User: What chemical problem does this site on uroporphyrin-III C-methyltransferase from Methanobacteriaceae pose for an antibody Fv?

Target: MIRIKKAYQSPAQKDGYRIMVDRVWPRGVSKQRLKMDAWLKDVAPSHDLRRWLTQNSQKWEEFKIKYKEELKDKTEFLNQILELEREKETVTLVYTSGNTEHNSAIVLKEVLDELKS

Starting design: VH: DVQLQESGPSLVKPSQTLSLTCSVTGDSITIAFWSWIRKFPGNRLEYMGFVYNNGAARYNPSLKSRISITRDTSKNQYYLDLNSVTTEDTATYYCANGGGRYWGQGTLVTVSA VL: DIVLTQSPATLSVTPGNSVSLSCRASQSVGKLLHWYQQKSHESPRLLIKYASTLVSGIPSRFSGSGSGTDFTLSINSVETEDFGMYFCQQFRGGLSTFGGGTKLEIK

Backbone model:
Amino acid sequence: MIRIKKAYQSPAQKDGYRIMVDRVWPRGVSKQRLKMDAWLKDVAPSHDLRRWLTQNSQKWEEFKIKYKEELKDKTEFLNQILELEREKETVTLVYTSGNTEHNSAIVLKEVLDELKS
Amino acid sequence: DVQLQESGPSLVKPSQTLSLTCSVTGDSITIAFWSWIRKFPGNRLEYMGFVYNNGAARYNPSLKSRISITRDTSKNQYYLDLNSVTTEDTATYYCANGGGRYWGQGTLVTVSA
Amino acid sequence: DIVLTQSPATLSVTPGNSVSLSCRASQSVGKLLHWYQQKSHESPRLLIKYASTLVSGIPSRFSGSGSGTDFTLSINSVETEDFGMYFCQQFRGGLSTFGGGTKLEIK
């Protein structure tokens, strides 16, 4: 099972293995509060794509296409998340964005779920 | 690009430990986990196990008590140790990345008295 | 764990003809299946990842299809350099496993 959760929400035992999937540490959150088990910076959107989104914040569908293209080169990290899910049963992708409906973790989960189907 | 190279003995006696090294060159930051695979006579491939970048490993249940996969981040190397070998462990041994893009050349290890 | 059954075990083909190689999983693996080529005295070469995605640098005459339990590797207009062993690999169930292989040989 792959779940997503905002970094500022309290960790729960049902989160299972917690993977930070953004490049930027959540402001004001200690390592003890975050309780991440791994930090996969390299699966996050590139610096250029993050900058593009800042300049094009209303173009969510275009962001999804661009991020999915980047993920084609991230086989190693996609495989790592899938292997951790199999080993741990539940993996939670932890993200830092304030937008709960339009963030990179949603796209990442969509790609991983498609590979499993 | 990433390049992998196996090294170690080509002949091991029964009951001994088979120890192999995989040396990694190039941009290894793009690699998430490191695998050992072997090919038996007759072209059967067996996935032996892997190690994550943090040192945690997973092993084939058929080898679980005999196998250890470890890494040395300072040398950019990872290792296979296979204990208590028999002639049935004769195979070509490969190291590979988790995604399967990069493989070493393979090393034939013969187990005989 | 998951058994991959490849068929046929050997496939004889005249260069220029097209072929399809089968891989069947004992239980669903989704799209988490890779295809490799291995020529004599060479290491395995990744051809197709995630059932259908062609790996960069692999000729476009190779293609993959399928999901769940039934997978096919297709080679359109086989060339002499294509002869060798072909393996499927799953990484969804248990530790990863390989199929028994299909030998592609000249007729």

Advisor: The site is largely helical and mixes acidic side chains with amides, a few basic groups and exposed hydrophobic residues. A binder has to cover the nonpolar patches while giving buried polar groups partners to replace the water they lose. All structures and binding changes here come from computation, not experiment.

Binder residues carry a VH or VL label, and unlabelled residues belong to the target. Numbering is sequential along each chain.

User: What does VL G93E do?

Advisor: The swap is predicted to be neutral, so the starting design remains the running best. Glutamate at this CDR-L3 position only grazes R86, as glycine does, and forms no salt bridge with it. Elsewhere, VH F33 gains a backbone hydrogen bond to E76, while VH R58 loses its salt bridge to E87 and VL R92 its backbone bond to R86.

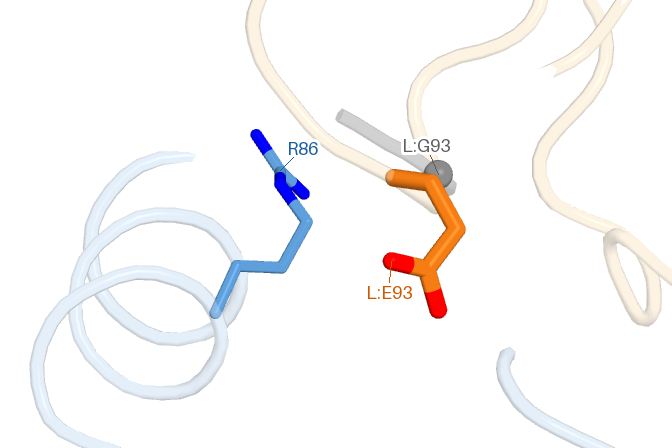
VL G93E beside R86, with the old side chain gray, the new one orange and target residues blue. Dashes in these pictures mark polar contacts in a single prediction; the discussion ignores those that don't recur across predictions.

User: How about VL K49W?

Advisor: Predicted affinity is about the same, and the swap is not kept. This framework lysine hydrogen-bonds to T75 and the backbone of K72, whereas tryptophan lies against those residues. Packing may compensate for the lost polar bonds. The salt bridge from VH R58 to E87 again disappears without evident cost.

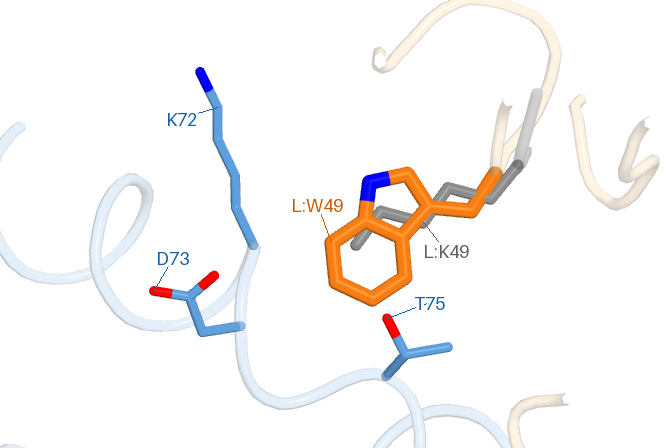
VL K49W with target residues K72, D73 and T75.

User: And VL Y50P?

Advisor: It is predicted to weaken binding greatly, so tyrosine stays. From CDR-L2, the tyrosine covers T75, L78 and L115 and hydrogen-bonds to N79. The proline design has no reliable modelled pose. Proline offers neither a broad aromatic face nor a hydroxyl, and it constrains the backbone, any of which could matter.

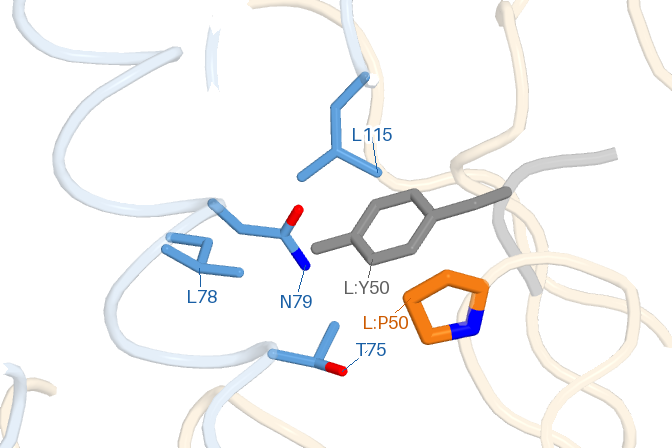
VL Y50P with target residues T75, L78, N79 and L115.

User: What happens with VH R58L?

Advisor: Predicted affinity is far lower, and the swap is dropped. The CDR-H2 arginine forms salt bridges with E83 and E87, while leucine merely brushes E83 and R86. VH Y52 also loses its packing against Q80. A shorter, uncharged side chain is probably a poor partner for this acidic stretch.

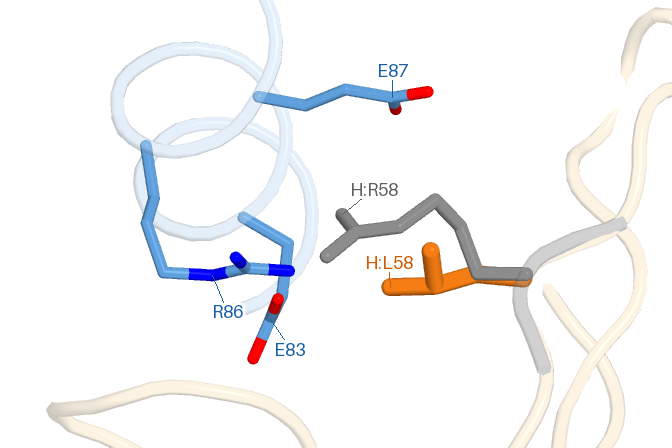
VH R58L with target residues E83, R86 and E87.

User: What about VH A32R + VH G99N + VL K49Q?

Advisor: Together they are predicted to strengthen binding, and this design becomes the running best. In CDR-H1, VH A32 rests against E76, F77 and Q80 and bonds to E76 through its backbone. Arginine instead forms salt bridges with D73 and E76 and a hydrogen bond to the D73 backbone. In CDR-H3, VH G99N trades a backbone bond to E76 for hydrogen bonds to the side chain and backbone of D73. VL K49Q keeps the bond to the K72 backbone but gives up that to T75.

Around them, VH F33 moves from N79 onto E76 and F77, and VH N53 gains a hydrogen bond to D42, while VH F50 leaves E83 and VH R58 leaves E87. Supplying positive charge and hydrogen-bond donors around D73 plausibly helps, but this design cannot separate the three swaps.

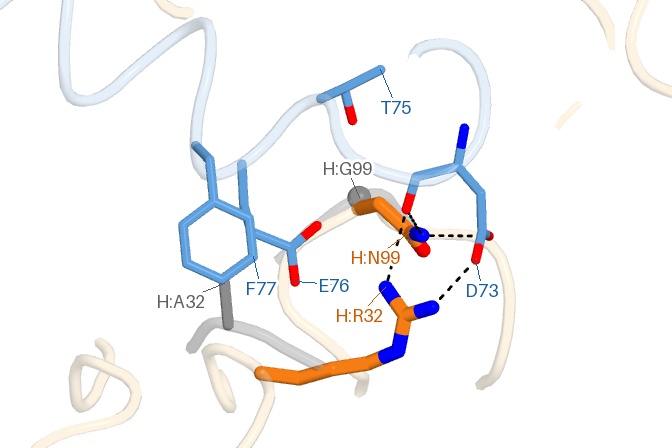
VH A32R + VH G99N near D73, T75, E76 and F77, with the old binder laid onto the new pose.

User: What does VL R92Y do on that background?

Advisor: Predicted affinity is higher, and the swap joins the running best. Either residue at this CDR-L3 position lies against R86 and bonds to it through the binder's backbone. Arginine also brings a positive charge close to R86, so tyrosine probably preserves the fit while relieving repulsion. Meanwhile, VL K31 exchanges its E114 salt bridge and its backbone bond with L115 for a hydrogen bond to the E114 backbone.

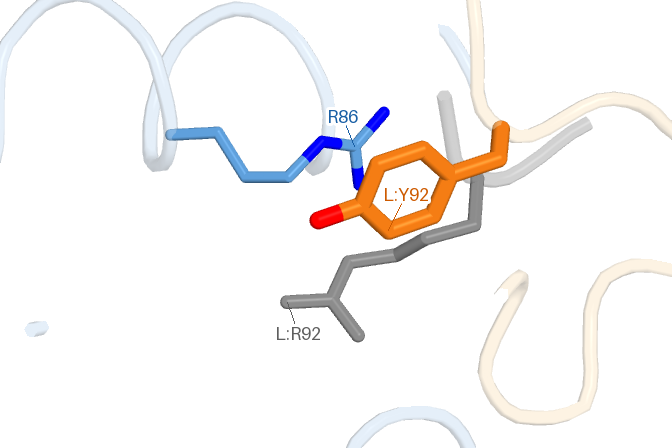
VL R92Y with target residue R86.

User: How does VH T30S + VH N53L + VL G94R fare?

Advisor: The combination is predicted to be strongly deleterious and is set aside. VH T30S in CDR-H1 loses a marginal contact with D42. VH N53L in CDR-H2 loses the hydrogen bond to D42 and the packing against F77. In CDR-L3, VL G94R replaces a backbone bond to E83 with a bond to the R86 backbone.

The whole binder shifts: VH F33 leaves E76 and F77 for E83, VH R32 loses its D73 salt bridge, and VH Y52 and VH R58 reach E87. That displacement may explain the loss, though no single swap can be blamed.

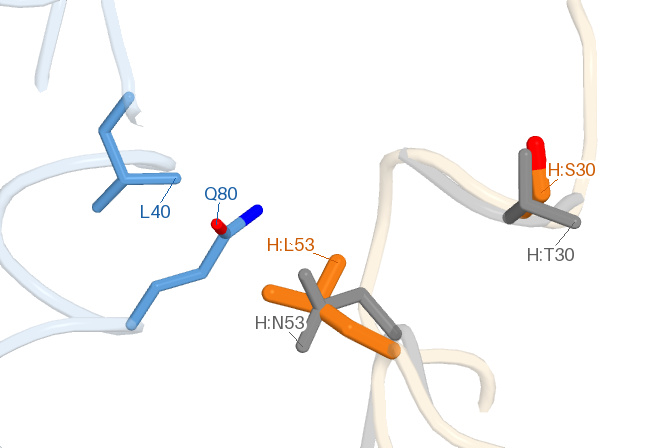
VH N53L + VH T30S with L40 and Q80, the old binder laid onto the new pose.

User: And VH I31V?

Advisor: Predicted binding hardly changes, and isoleucine stays. Both branched side chains sit against D42 from CDR-H1, so the extra carbon of isoleucine seems to add little.

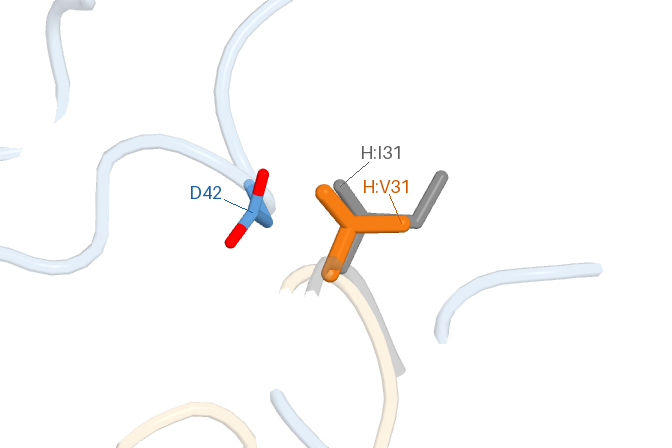
VH I31V with target residue D42.

User: What comes of VH N53M + VH R101N + VL K31I?

Advisor: This design has much lower predicted affinity and is not carried forward. In the running best, VH N53 contacts D42 and F77, VH R101 in CDR-H3 pairs with D73, and VL K31 in CDR-L1 bonds to the E114 backbone while leaning on L115. The swaps remove hydrogen-bonding groups or charges at all these places, but the variant cannot be placed with confidence, so the cause stays uncertain.

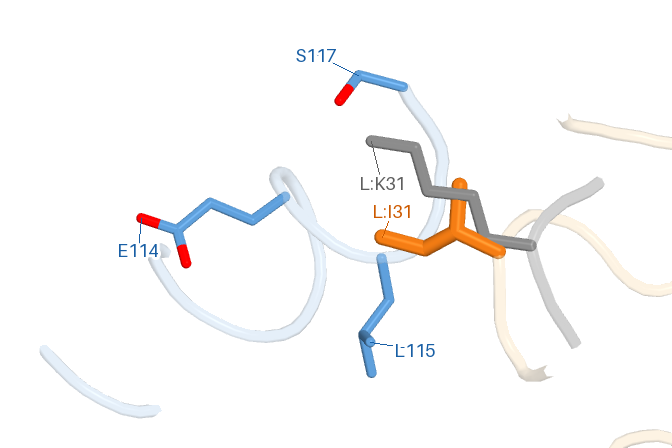
VL K31I with target residues E114, L115 and S117.

User: What about VL K31F + VL H34Y + VL Y50R?

Advisor: These swaps are predicted to weaken binding sharply, leaving the running best unchanged. Phenylalanine cannot make the side-chain bond from VL K31 to E114, and tyrosine adds bulk in CDR-L1 where VL H34 only skims T75. Arginine replaces VL Y50, which covers T75, L78, N79 and L115 and bonds to N79 and the T75 backbone. No dependable pose emerges. Given the proline result, losing that tyrosine is a reasonable suspect, though its effect is not isolated here.

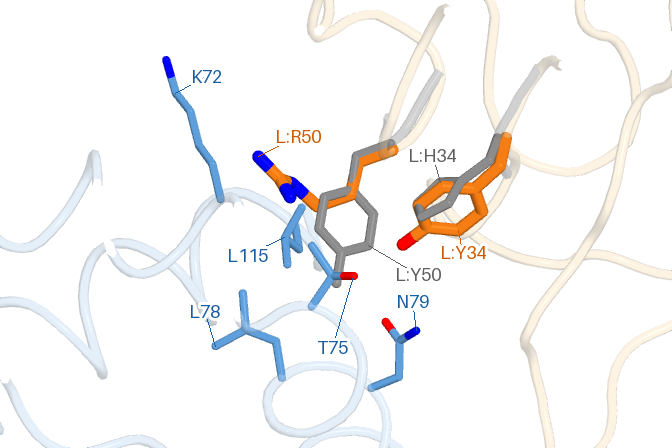
VL Y50R + VL H34Y near K72, T75, L78, N79 and L115, with the variant laid onto the earlier design's pose.

User: And VH F33L + VH N99R + VH Y102Q?

Advisor: Predicted affinity falls steeply, and none of them is kept. VH F33 in CDR-H1 spreads over E76, F77 and Q80, VH N99 hydrogen-bonds to D73 and E76, and VH Y102 in CDR-H3 scarcely reaches D73. The new contacts are unknown because the pose is uncertain. Leucine may cover less surface, and arginine may be too long to replace asparagine despite its complementary charge.

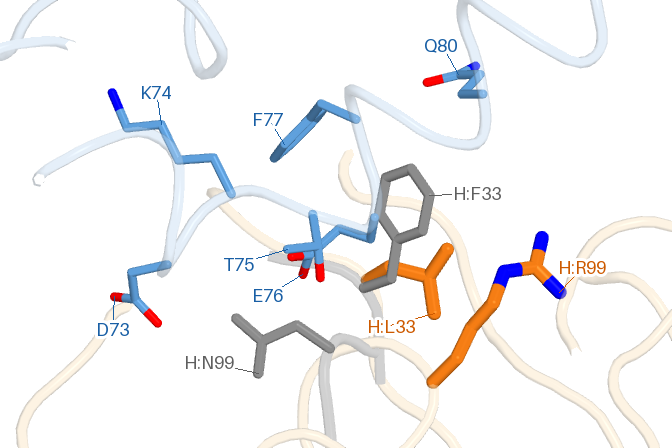
VH N99R + VH F33L near D73, E76, F77 and Q80, with the variant laid onto the earlier design's pose.

User: What does VH R32T + VH G98S + VL T53K do?

Advisor: It is predicted to be highly deleterious, so the running best stands. VH R32T gives up the D73 salt bridge for packing against E76 and F77. VH G98S in CDR-H3 makes only glancing contacts with E76 and N79, and VL T53K in CDR-L2 turns a faint contact with K72 into a close approach of like charges. VH N99, VL K31 and VL Q49 lose their bonds to the backbone at D73, E114 and K72, although VL K31 regains its bond with L115. Lost attraction and added repulsion could both contribute.

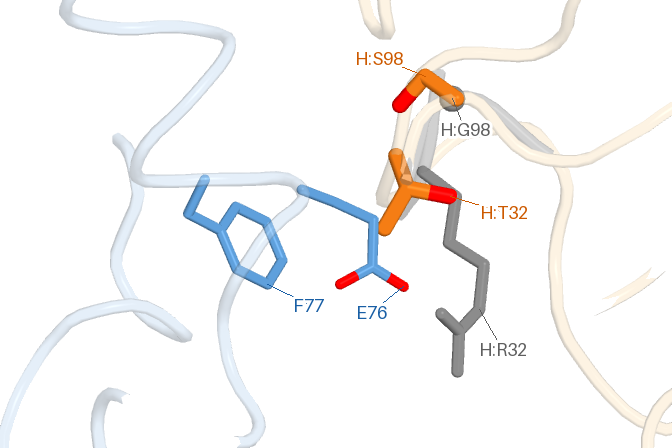
VH R32T + VH G98S near E76 and F77, with the old binder laid onto the new pose.

User: What about VH R32G alone?

Advisor: Predicted affinity is far lower, and arginine stays. Glycine loses the D73 salt bridge and makes little contact with F77 and Q80. VH N53 also comes off F77, and VH N99 and VL K31 lose their bonds to the D73 and E114 backbones. This single swap suggests that the arginine both pairs with D73 and steadies the wider interface.

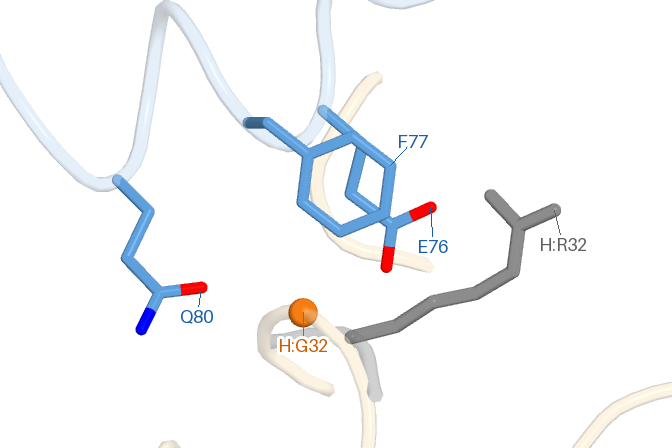
VH R32G near E76, F77 and Q80, with the old binder laid onto the new pose.

User: How does VH R58G fare?

Advisor: It is predicted to weaken binding severely and is discarded. Glycine cannot replace the salt bridge to E83, and the design has no trustworthy pose. Since leucine also fares badly here, the likely requirement is a positive charge with enough reach.

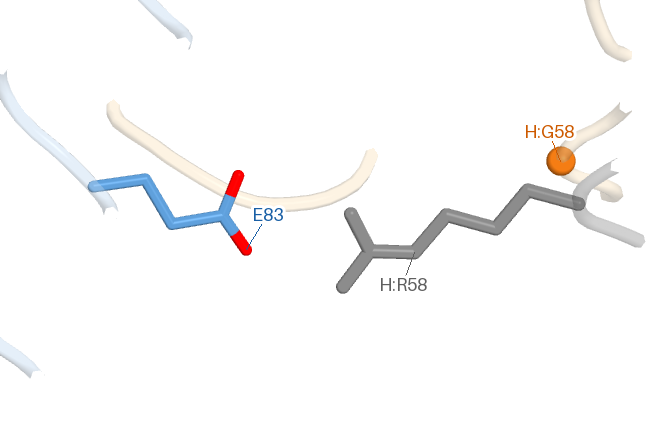
VH R58G with target residue E83.

User: And VH N53D?

Advisor: The swap is predicted to be neutral, and asparagine is retained. Aspartate keeps the packing against F77 but replaces the D42 hydrogen bond with a nearby like charge. The contacts do not explain why that is tolerated.

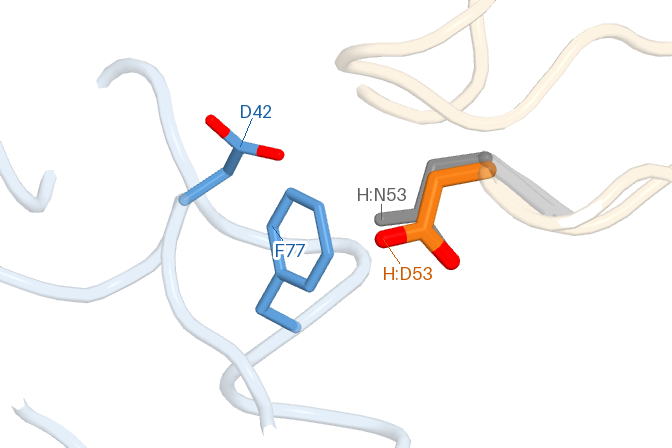
VH N53D with target residues D42 and F77.

User: What happens with VH R101I?

Advisor: Predicted affinity is essentially unchanged, as is the running best. Isoleucine rests against D73 where arginine forms a salt bridge. That bridge may be dispensable because VH R32 and VH N99 already give D73 polar partners.

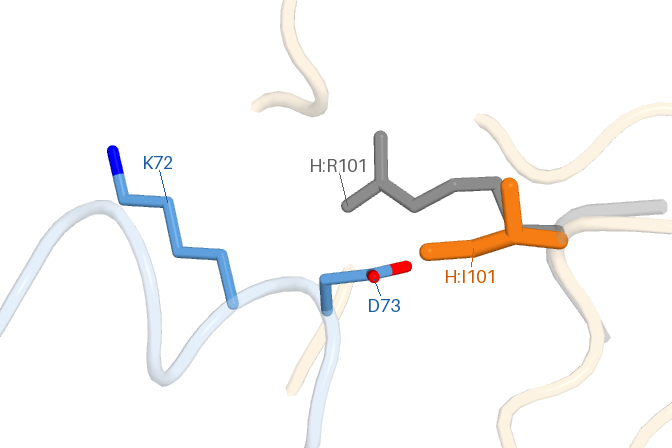
VH R101I with target residues K72 and D73.

User: Which design is best overall, and what does this target want from a binder?

Advisor: The best carries VH A32R + VH G99N + VL K49Q + VL R92Y. Its predicted affinity is far higher than that of the starting design, and its interface is modelled with confidence.

Final design: VH: DVQLQESGPSLVKPSQTLSLTCSVTGDSITIRFWSWIRKFPGNRLEYMGFVYNNGAARYNPSLKSRISITRDTSKNQYYLDLNSVTTEDTATYYCANGNGRYWGQGTLVTVSA VL: DIVLTQSPATLSVTPGNSVSLSCRASQSVGKLLHWYQQKSHESPRLLIQYASTLVSGIPSRFSGSGSGTDFTLSINSVETEDFGMYFCQQFYGGLSTFGGGTKLEIK

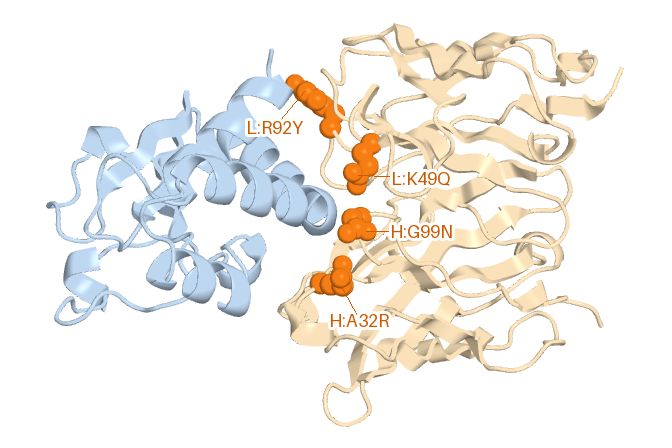
The whole final complex, with the target pale blue, the binder pale orange and the side chains that differ from the start as orange spheres.

The predictions favor long, positive side chains at VH R32, facing D73, and VH R58, facing E83. They also favor an aromatic ring with a hydroxyl at VL Y50, over T75, L78, N79 and L115, and an uncharged aromatic at VL Y92, beside R86. The ring of VH F33, the amides of VH N99 and VL Q49, the lysine at VL K31 and the glycine at VL G94 belong to the favored interface too, though their support comes from combined swaps.

There is some latitude at VH I31, VH N53, VH R101 and VL G93, where the single swaps tried are predicted to be neutral, so not every salt bridge or hydrogen bond carries weight. The predictions argue against stripping the charge from VH R32 or VH R58, putting proline in place of VL Y50, and setting a positive charge against R86 or, less certainly, K72.